The starting design is a nanobody modelled against a NERD domain-containing protein from Nonomuraea.

Target: MDHLVIGPGGVVLVDSKRWHRNSSIRGHGGRLWIGRRPADSLVQATVFEAARVGEVLRAAGWKVPVMPVVAVHGAKLPRWGALTVSGVTMLRADRLCGWIRRHPPQLSSEQVASISTAAERVFPPYSAVE

Starting nanobody: QVQLQESGGGLVAAGGSLRLSCAASGNTANIYTMGWYRQAPGKERELVASITLLGTTKYADSVKGRFTISRDNAKNTVYLAMASLKPEDTAVYYCAAKLFNWFTYSDLTLSTVDYWGQGTQVTVSS

Predicted starting complex, target first:
């Protein structure tokens, strides 16, 4: 399930996924692995969605990065509970709000409001944390 | 790493057709833009056509209406269908790829290409 989080720290595309608790998520050889299988299709789908959101925002006059994040439920992540492979961040779902809040402010509240209006055509708005 | 392998080049008579293919292998999941550049002897490489992961295409004016770029995202393969070939289309054709990053808006330009193929010769005889 995809959500768009727009706040002072930027624009984050969040895809929430649940795996069995015995599954491990790892980076190896420059690829993302879930258990014993490469997760190339997940990475490509996530990149596709981030690019689609970015193009909608660009068409509305906003040249801002769209940071793709997979919020992980159930499965094990390596130390720190986060992993970035090929520009996609896998992150424990319970750490998402803290992760977003740690980004330095890049956008004014006016910019956040304008970007949120532009994004409504793609996703329901998701309020910035804080 | 990404490796790009071109195929389909060769000699063809003017007015003829060729189809180039470029298959990407390695860590390909985040390839955003693929495309073709060409370089004739003594000239700079020039963009021929590009296509994004989303299917957005660009063409050089000199090939518009004659060349068609397409892409199979599942196979990480880009194709260039070349029709109505002219002697001035003679060049080495290079596959190029640009990876996704936080700035998905960058065009495929000489300075933004992350990976190049080795090139395939296309020769169009009079």
């Amino acid at each position: 399930m995809d959500h768009l989080v727009i706040g002072p720290g930027g624009v984050v595309l969040v895809d929430s996924k649940r795996w069995h608790r015995n599954s491990s998520i790892r980076g190896h050889g420059g690829r993302l692995w879930i258990g014993r299988r490469p997760a190339d299709s997940l990475v490509q789908a996530t990149v596709f969605e981030a690019a689609r959101v970015g193009e909608v925002l660009r068409a509305a006059g906003w040249k801002v990065p769209v940071m793709p994040v997979v919020a992980v439920h159930g499965a094990k992540l390596p130390r720190w509970g986060a992993l970035t492979v090929s520009g996609v961040t896998m992150l424990r779902a319970d750490r998402l709000c803290g992760w977003i809040r740690r980004h330095p402010p890049q956008l004014s509240s006016e910019q956040v409001a304008s970007i949120s209006t532009a994004a409504e055509r793609v996703f329901p708005p998701y309020s910035a944390v804080e | 790493q990404v490796q790009l392998q071109e195929s389909g080049g060769g000699l063809v008579a003017a007015g003829g057709s060729l189809r180039l293919s470029c298959a990407a292998s390695g860590n390909t999941a985040n390839i955003y833009t693929m495309g073709w550049y060409r370089q004739a002897p003594g000239k700079e490489r020039e963009l021929v056509a590009s296509i994004t992961l989303l299917g957005t295409t660009k063409y050089a004016d000199s090939v518009k209406g004659r060349f068609t770029i397409s892409r199979d995202n599942a196979k990480n393969t880009v194709y260039l269908a070349m029709a109505s070939l002219k002697p001035e289309d003679t060049a080495v054709y290079y596959c190029a790829a640009k990876l996704f990053n936080w700035f998905t808006y960058s065009d495929l330009t000489l300075s933004t290409v992350d990976y190049w193929g080795q090139g395939t010769q296309v020769t169009v005889s009079s």

Numbering runs sequentially along each chain, not by an antibody scheme. The binder's CDR1 and CDR2 lie along a target helix, where Leu53 and Leu54 meet the target's Phe48. CDR3 spans that helix and the neighbouring target segment from Pro65 to Pro68. Every structure and binding verdict here is computed rather than measured, resting on a modelled interface.

## Mutant 1

Histidine in place of Tyr32 and asparagine in place of Tyr105 are predicted to diminish binding. The tyrosines rest on the target's Ala51, Gly54 and Arg58. Without them the nanobody cannot be placed reliably, perhaps because smaller, polar side chains cover the helix poorly.

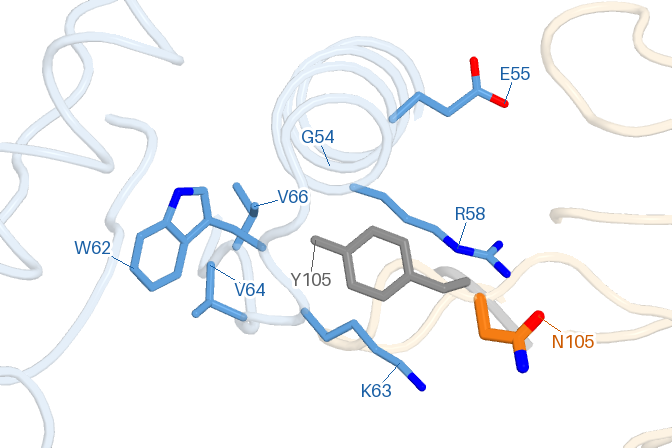
Asparagine (orange) in place of Tyr105 (gray), with target residues (blue) including Gly54 and Arg58. The close-ups each come from a single predicted structure, whose polar contacts are dashed; the text counts only contacts that most of the models share.

## Mutant 2

Lysine in place of Phe100, with alanine in place of Tyr105, brings a large predicted loss. Phe100 normally lies against the target's nonpolar Val47 and Pro68, unlikely partners for a charge. The binding position becomes uncertain.

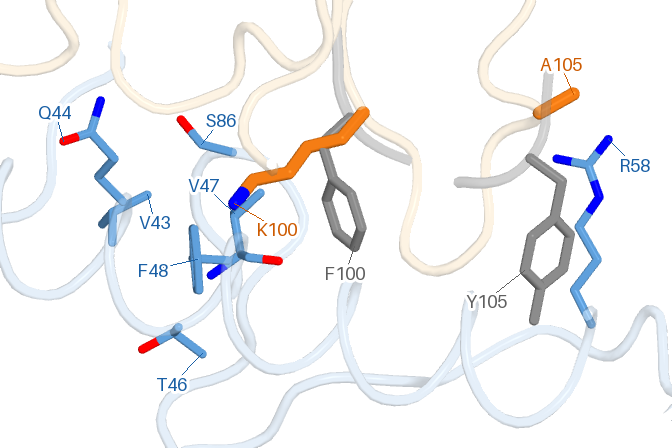
Lysine at 100 and alanine at 105, overlaid on the earlier pose near target Val47 and Arg58.

## Mutant 3

Leucine in place of Ala29 and histidine in place of Leu54 are predicted to destabilize the complex greatly. Ala29 fits against the target's Asp40 and Val43, and Leu54 against its Phe48 and Ala51. Crowding is possible, but no dependable arrangement emerges to show it.

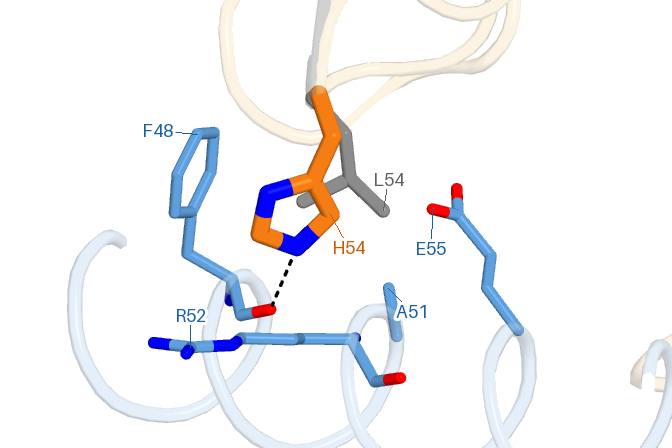
Histidine in place of Leu54, near target Phe48, Ala51, Arg52 and Glu55.

## Mutant 4

With aspartate in place of Phe100 and arginine in place of Tyr105, the mutant comes out far behind in the prediction. Charges replace both rings, plausibly at a cost in nonpolar packing, and the model finds no convincing placement.

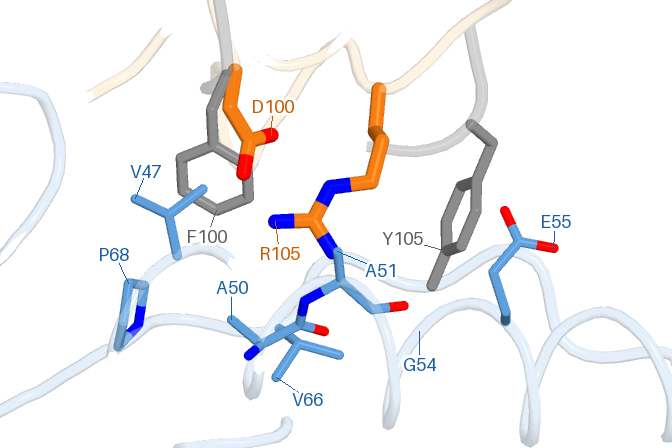
Aspartate at 100 and arginine at 105, overlaid on the earlier pose near target Val47, Gly54 and Pro68.

## Mutant 5

Tyrosine in place of both Trp102 and Phe103 is predicted to boost binding. Tyr102 keeps the target's Pro65 and Met67 and adds Val66 and Pro68, suggesting a closer fit along this segment. Tyr103 stays on Pro65, while Tyr105 leaves the target's Gly54. This becomes the working design.

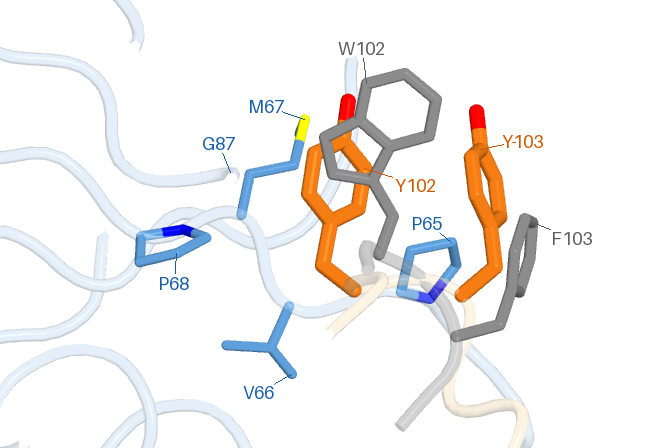
Tyrosines in place of Trp102 and Phe103, along target Pro65 to Pro68.

## Mutant 6

Lysine in place of Asn27 and phenylalanine in place of Tyr102 make a much poorer predicted binder. Residue 27 shifts from the target's Arg31 to Gly30, possibly through charge repulsion. Phe102 retains only the target's Pro68, although Phe100 picks up Ala51.

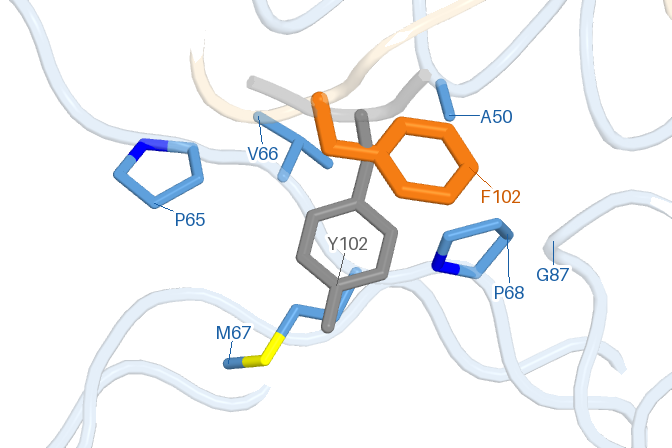
Phenylalanine in place of Tyr102, near target Pro65 to Pro68.

## Mutant 7

Arginine in place of Ala29, with leucine in place of Phe100, is predicted to diminish binding sharply. No trustworthy complex forms. Arginine may be too bulky beside the target's Val43, or leucine may not reproduce the ring's fit on Val47 and Pro68.

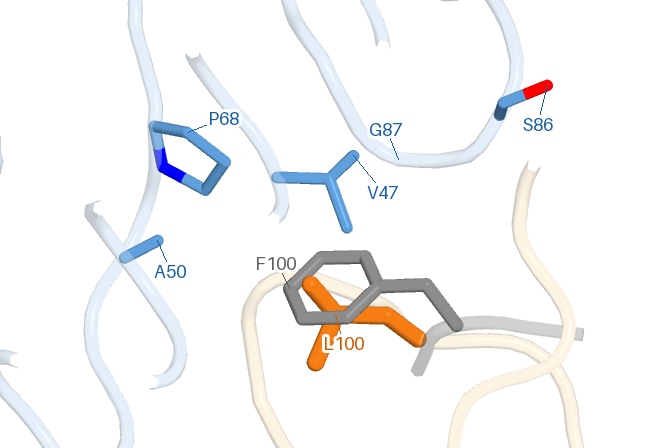
Leucine in place of Phe100, near target Val47 and Pro68.

## Mutant 8

Glutamine in place of Leu54 and tryptophan in place of Tyr102 give a large predicted loss. Gln54 keeps its neighbours and hydrogen-bonds to the target's Phe48 backbone, while Tyr32 gains a bond to target Glu55. These apparently cannot offset placing an amide on a nonpolar patch, or Trp102 missing the target's Val66 and Pro68.

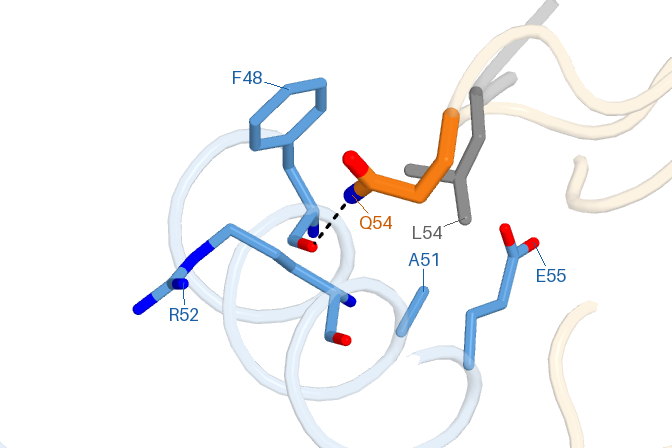
Glutamine in place of Leu54, near target Phe48 and Glu55.

## Mutant 9

Valine in place of Leu54, alanine in place of Tyr102, aspartate in place of Ser106 and isoleucine in place of Leu108 are together predicted to stabilize the complex. Val54 preserves leucine's contacts. Ala102 gives up some packing but forms a backbone-to-backbone hydrogen bond with the target's Val66. Asp106 grazes the target's Arg58, and Ile108 makes no lasting contact.

Elsewhere, Tyr32 and Thr52 gain hydrogen bonds to the target's Glu55, and Asn30 to its Ser86 backbone. No single edit can take the credit, and all four enter the working design.

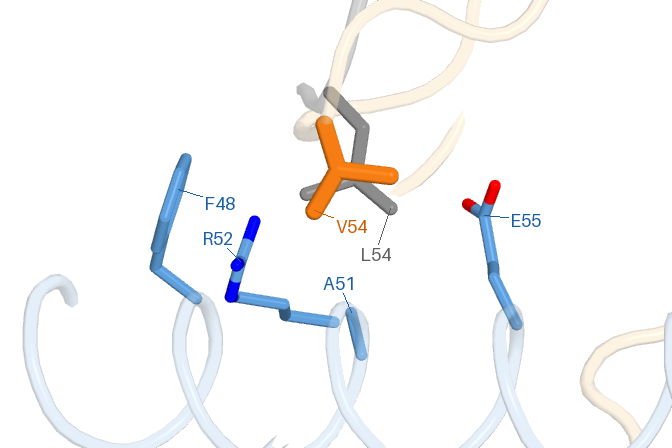
Valine in place of Leu54, near target Phe48, Ala51, Arg52 and Glu55.

## Mutant 10

Aspartate in place of Thr52, asparagine in place of Thr56, serine in place of Ala102 and phenylalanine in place of Tyr105 come out far behind in the prediction. Asn56 and Ser102 preserve their predecessors' contacts. However, residues 52 and 32 lose their bonds to the target's Glu55, which probably repels aspartate, and Asn30 releases target Ser86.

In the working design, Tyr105 hydrogen-bonds to the target's Val66 backbone. Phenylalanine, lacking the hydroxyl, moves to the target's Lys63, Val64 and Pro65.

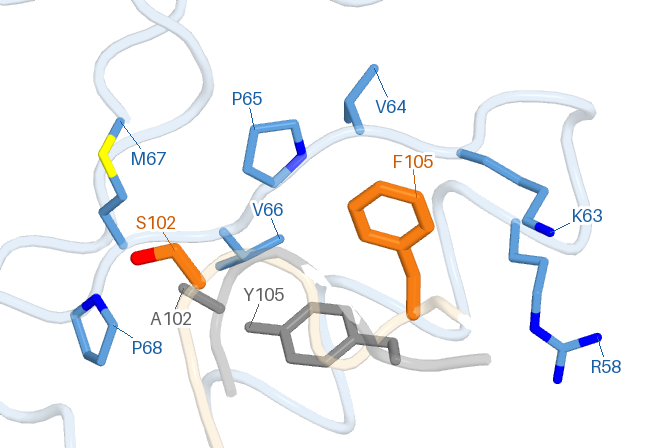
Phenylalanine at 105 and serine at 102, near target Lys63 to Pro68.

## Mutant 11

Aspartate in place of Asn30 and histidine in place of Tyr105 are predicted to destabilize the complex markedly. Asp30 still bonds to the target's Ser86. His105 finds hydrogen bonds with the target's Arg58 and Lys63 but abandons Gly54 and Val66, suggesting that these bonds cannot replace tyrosine's fit.

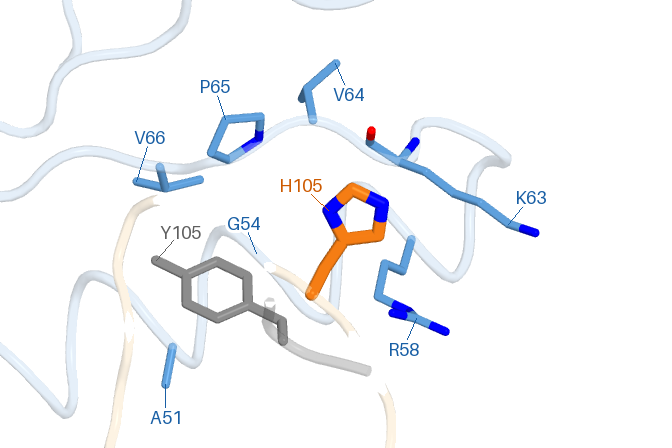
Histidine in place of Tyr105, near target Arg58, Lys63 and Val66.

## Mutant 12

Valine in place of Phe100, with threonine in place of Asp106, yields a far poorer predicted binder, with no well-defined position. Phe100 spans the target's Val47, Ala50, Pro68 and Gly87, probably too much for valine. Threonine also removes a negative charge near target Arg58.

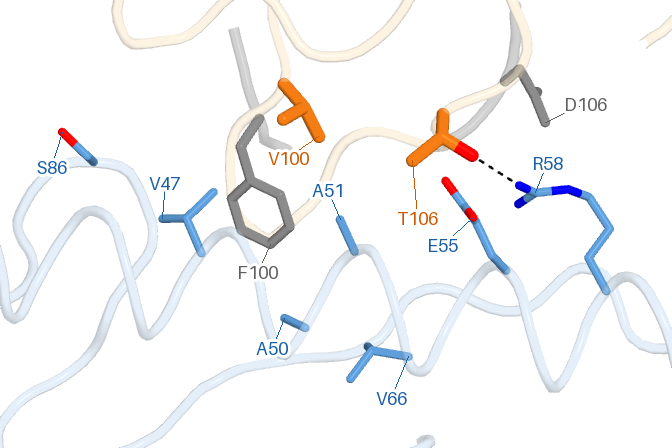
Valine at 100 and threonine at 106, near target Val47, Ala50 and Arg58.

## Mutant 13

Serine in place of Thr52, glutamine in place of Thr56, glycine in place of Tyr103 and histidine in place of Tyr105 produce a steep predicted loss. Both threonine hydrogen bonds to the target's Glu55 disappear. Gly103 only brushes the target's Pro65, and His105 its Arg58, so both loops appear to loosen.

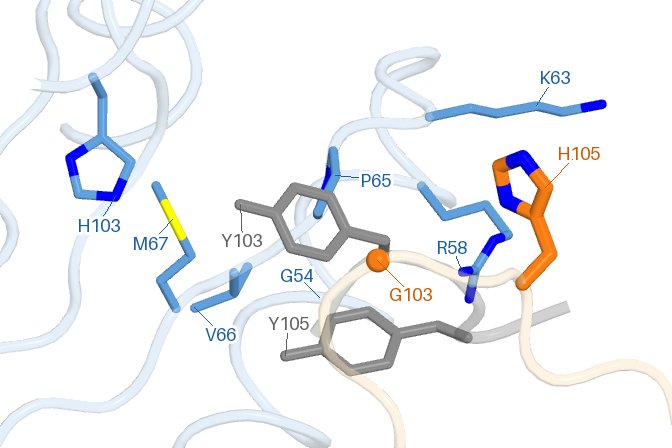
Glycine at 103 and histidine at 105, near target Pro65 and Arg58.

## Mutant 14

Isoleucine in place of Leu53 and asparagine in place of Lys58 bring a predicted gain. Ile53 keeps the target's Phe48 but leaves Val47, and the binder's residue 58 has no stable contact before or after. Framework Asn76 gains a hydrogen bond to target Gln44, though the edited residues' own contacts do not explain the result. Both edits join the working design.

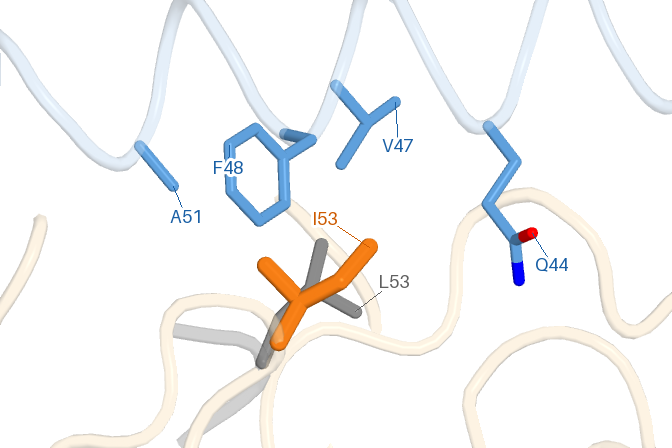
Isoleucine in place of Leu53, near target Val47 and Phe48.

## Mutant 15

Histidine in place of Ala29, tryptophan in place of both Asn30 and Ile53, and arginine in place of Thr52 are predicted to diminish binding severely. Compact residues facing the target's Val43, Ser86, Phe48 and Glu55 all grow. Crowding may explain why the model cannot settle on a placement.

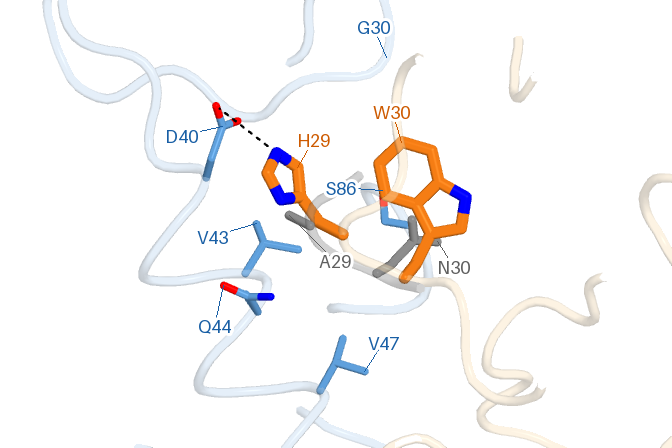
Histidine at 29 and tryptophan at 30, near target Asp40, Val43 and Ser86.

## Mutant 16

With phenylalanine in place of Asn27 and glutamine in place of Thr56, the mutant falls far behind in the prediction. Phe27 still meets the target's Arg31 but cannot supply asparagine's hydrogen bond to the Gly29 backbone. Gln56 loses the bond to target Glu55. Added packing of Tyr105 on target Arg58 apparently does not compensate.

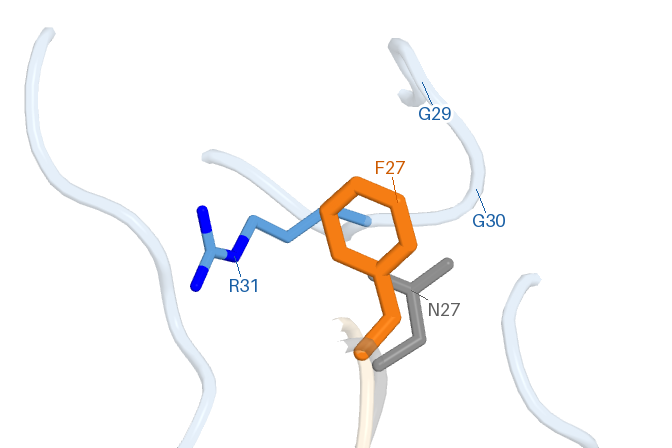
Phenylalanine in place of Asn27, near target Gly29, Gly30 and Arg31.

## What the target wants

Mutant 14, which also carries the edits of mutant 9 and Tyr103 from mutant 5, is the best design. It is a far better predicted binder than the start, with a confidently modelled interface.

Final nanobody: QVQLQESGGGLVAAGGSLRLSCAASGNTANIYTMGWYRQAPGKERELVASITIVGTTNYADSVKGRFTISRDNAKNTVYLAMASLKPEDTAVYYCAAKLFNAYTYDDITLSTVDYWGQGTQVTVSS

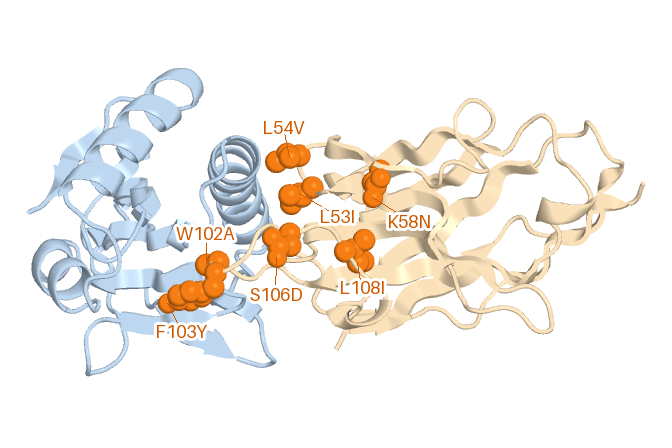
The final complex, with the target pale blue, the binder pale orange and side chains differing from the start as orange spheres.

Edits always come in groups, so preferences at single positions are inferences. In CDR3, the predictions favor phenylalanine at 100 on the target's Val47 and Pro68, and tyrosine at 105 spanning its Gly54 and Val66. Every mutant replacing either does worse. Alanine suffices at 102, whose backbone pairs with target Val66. Tyr103 covers target Pro65, and Asp106 forms a salt bridge with target Arg58.

Along the helix, the predictions favor alanine at 29, branched nonpolar residues at 53 and 54 against the target's Phe48, and hydroxyls from Tyr32, Thr52 and Thr56 around its Glu55. Asparagines at 27 and 76 bond to the target's Gly29 and Gln44. The predictions argue against bulk at 29, polar residues at 54, charges at 100, an acid facing Glu55, and trading nonpolar fit for extra hydrogen bonds.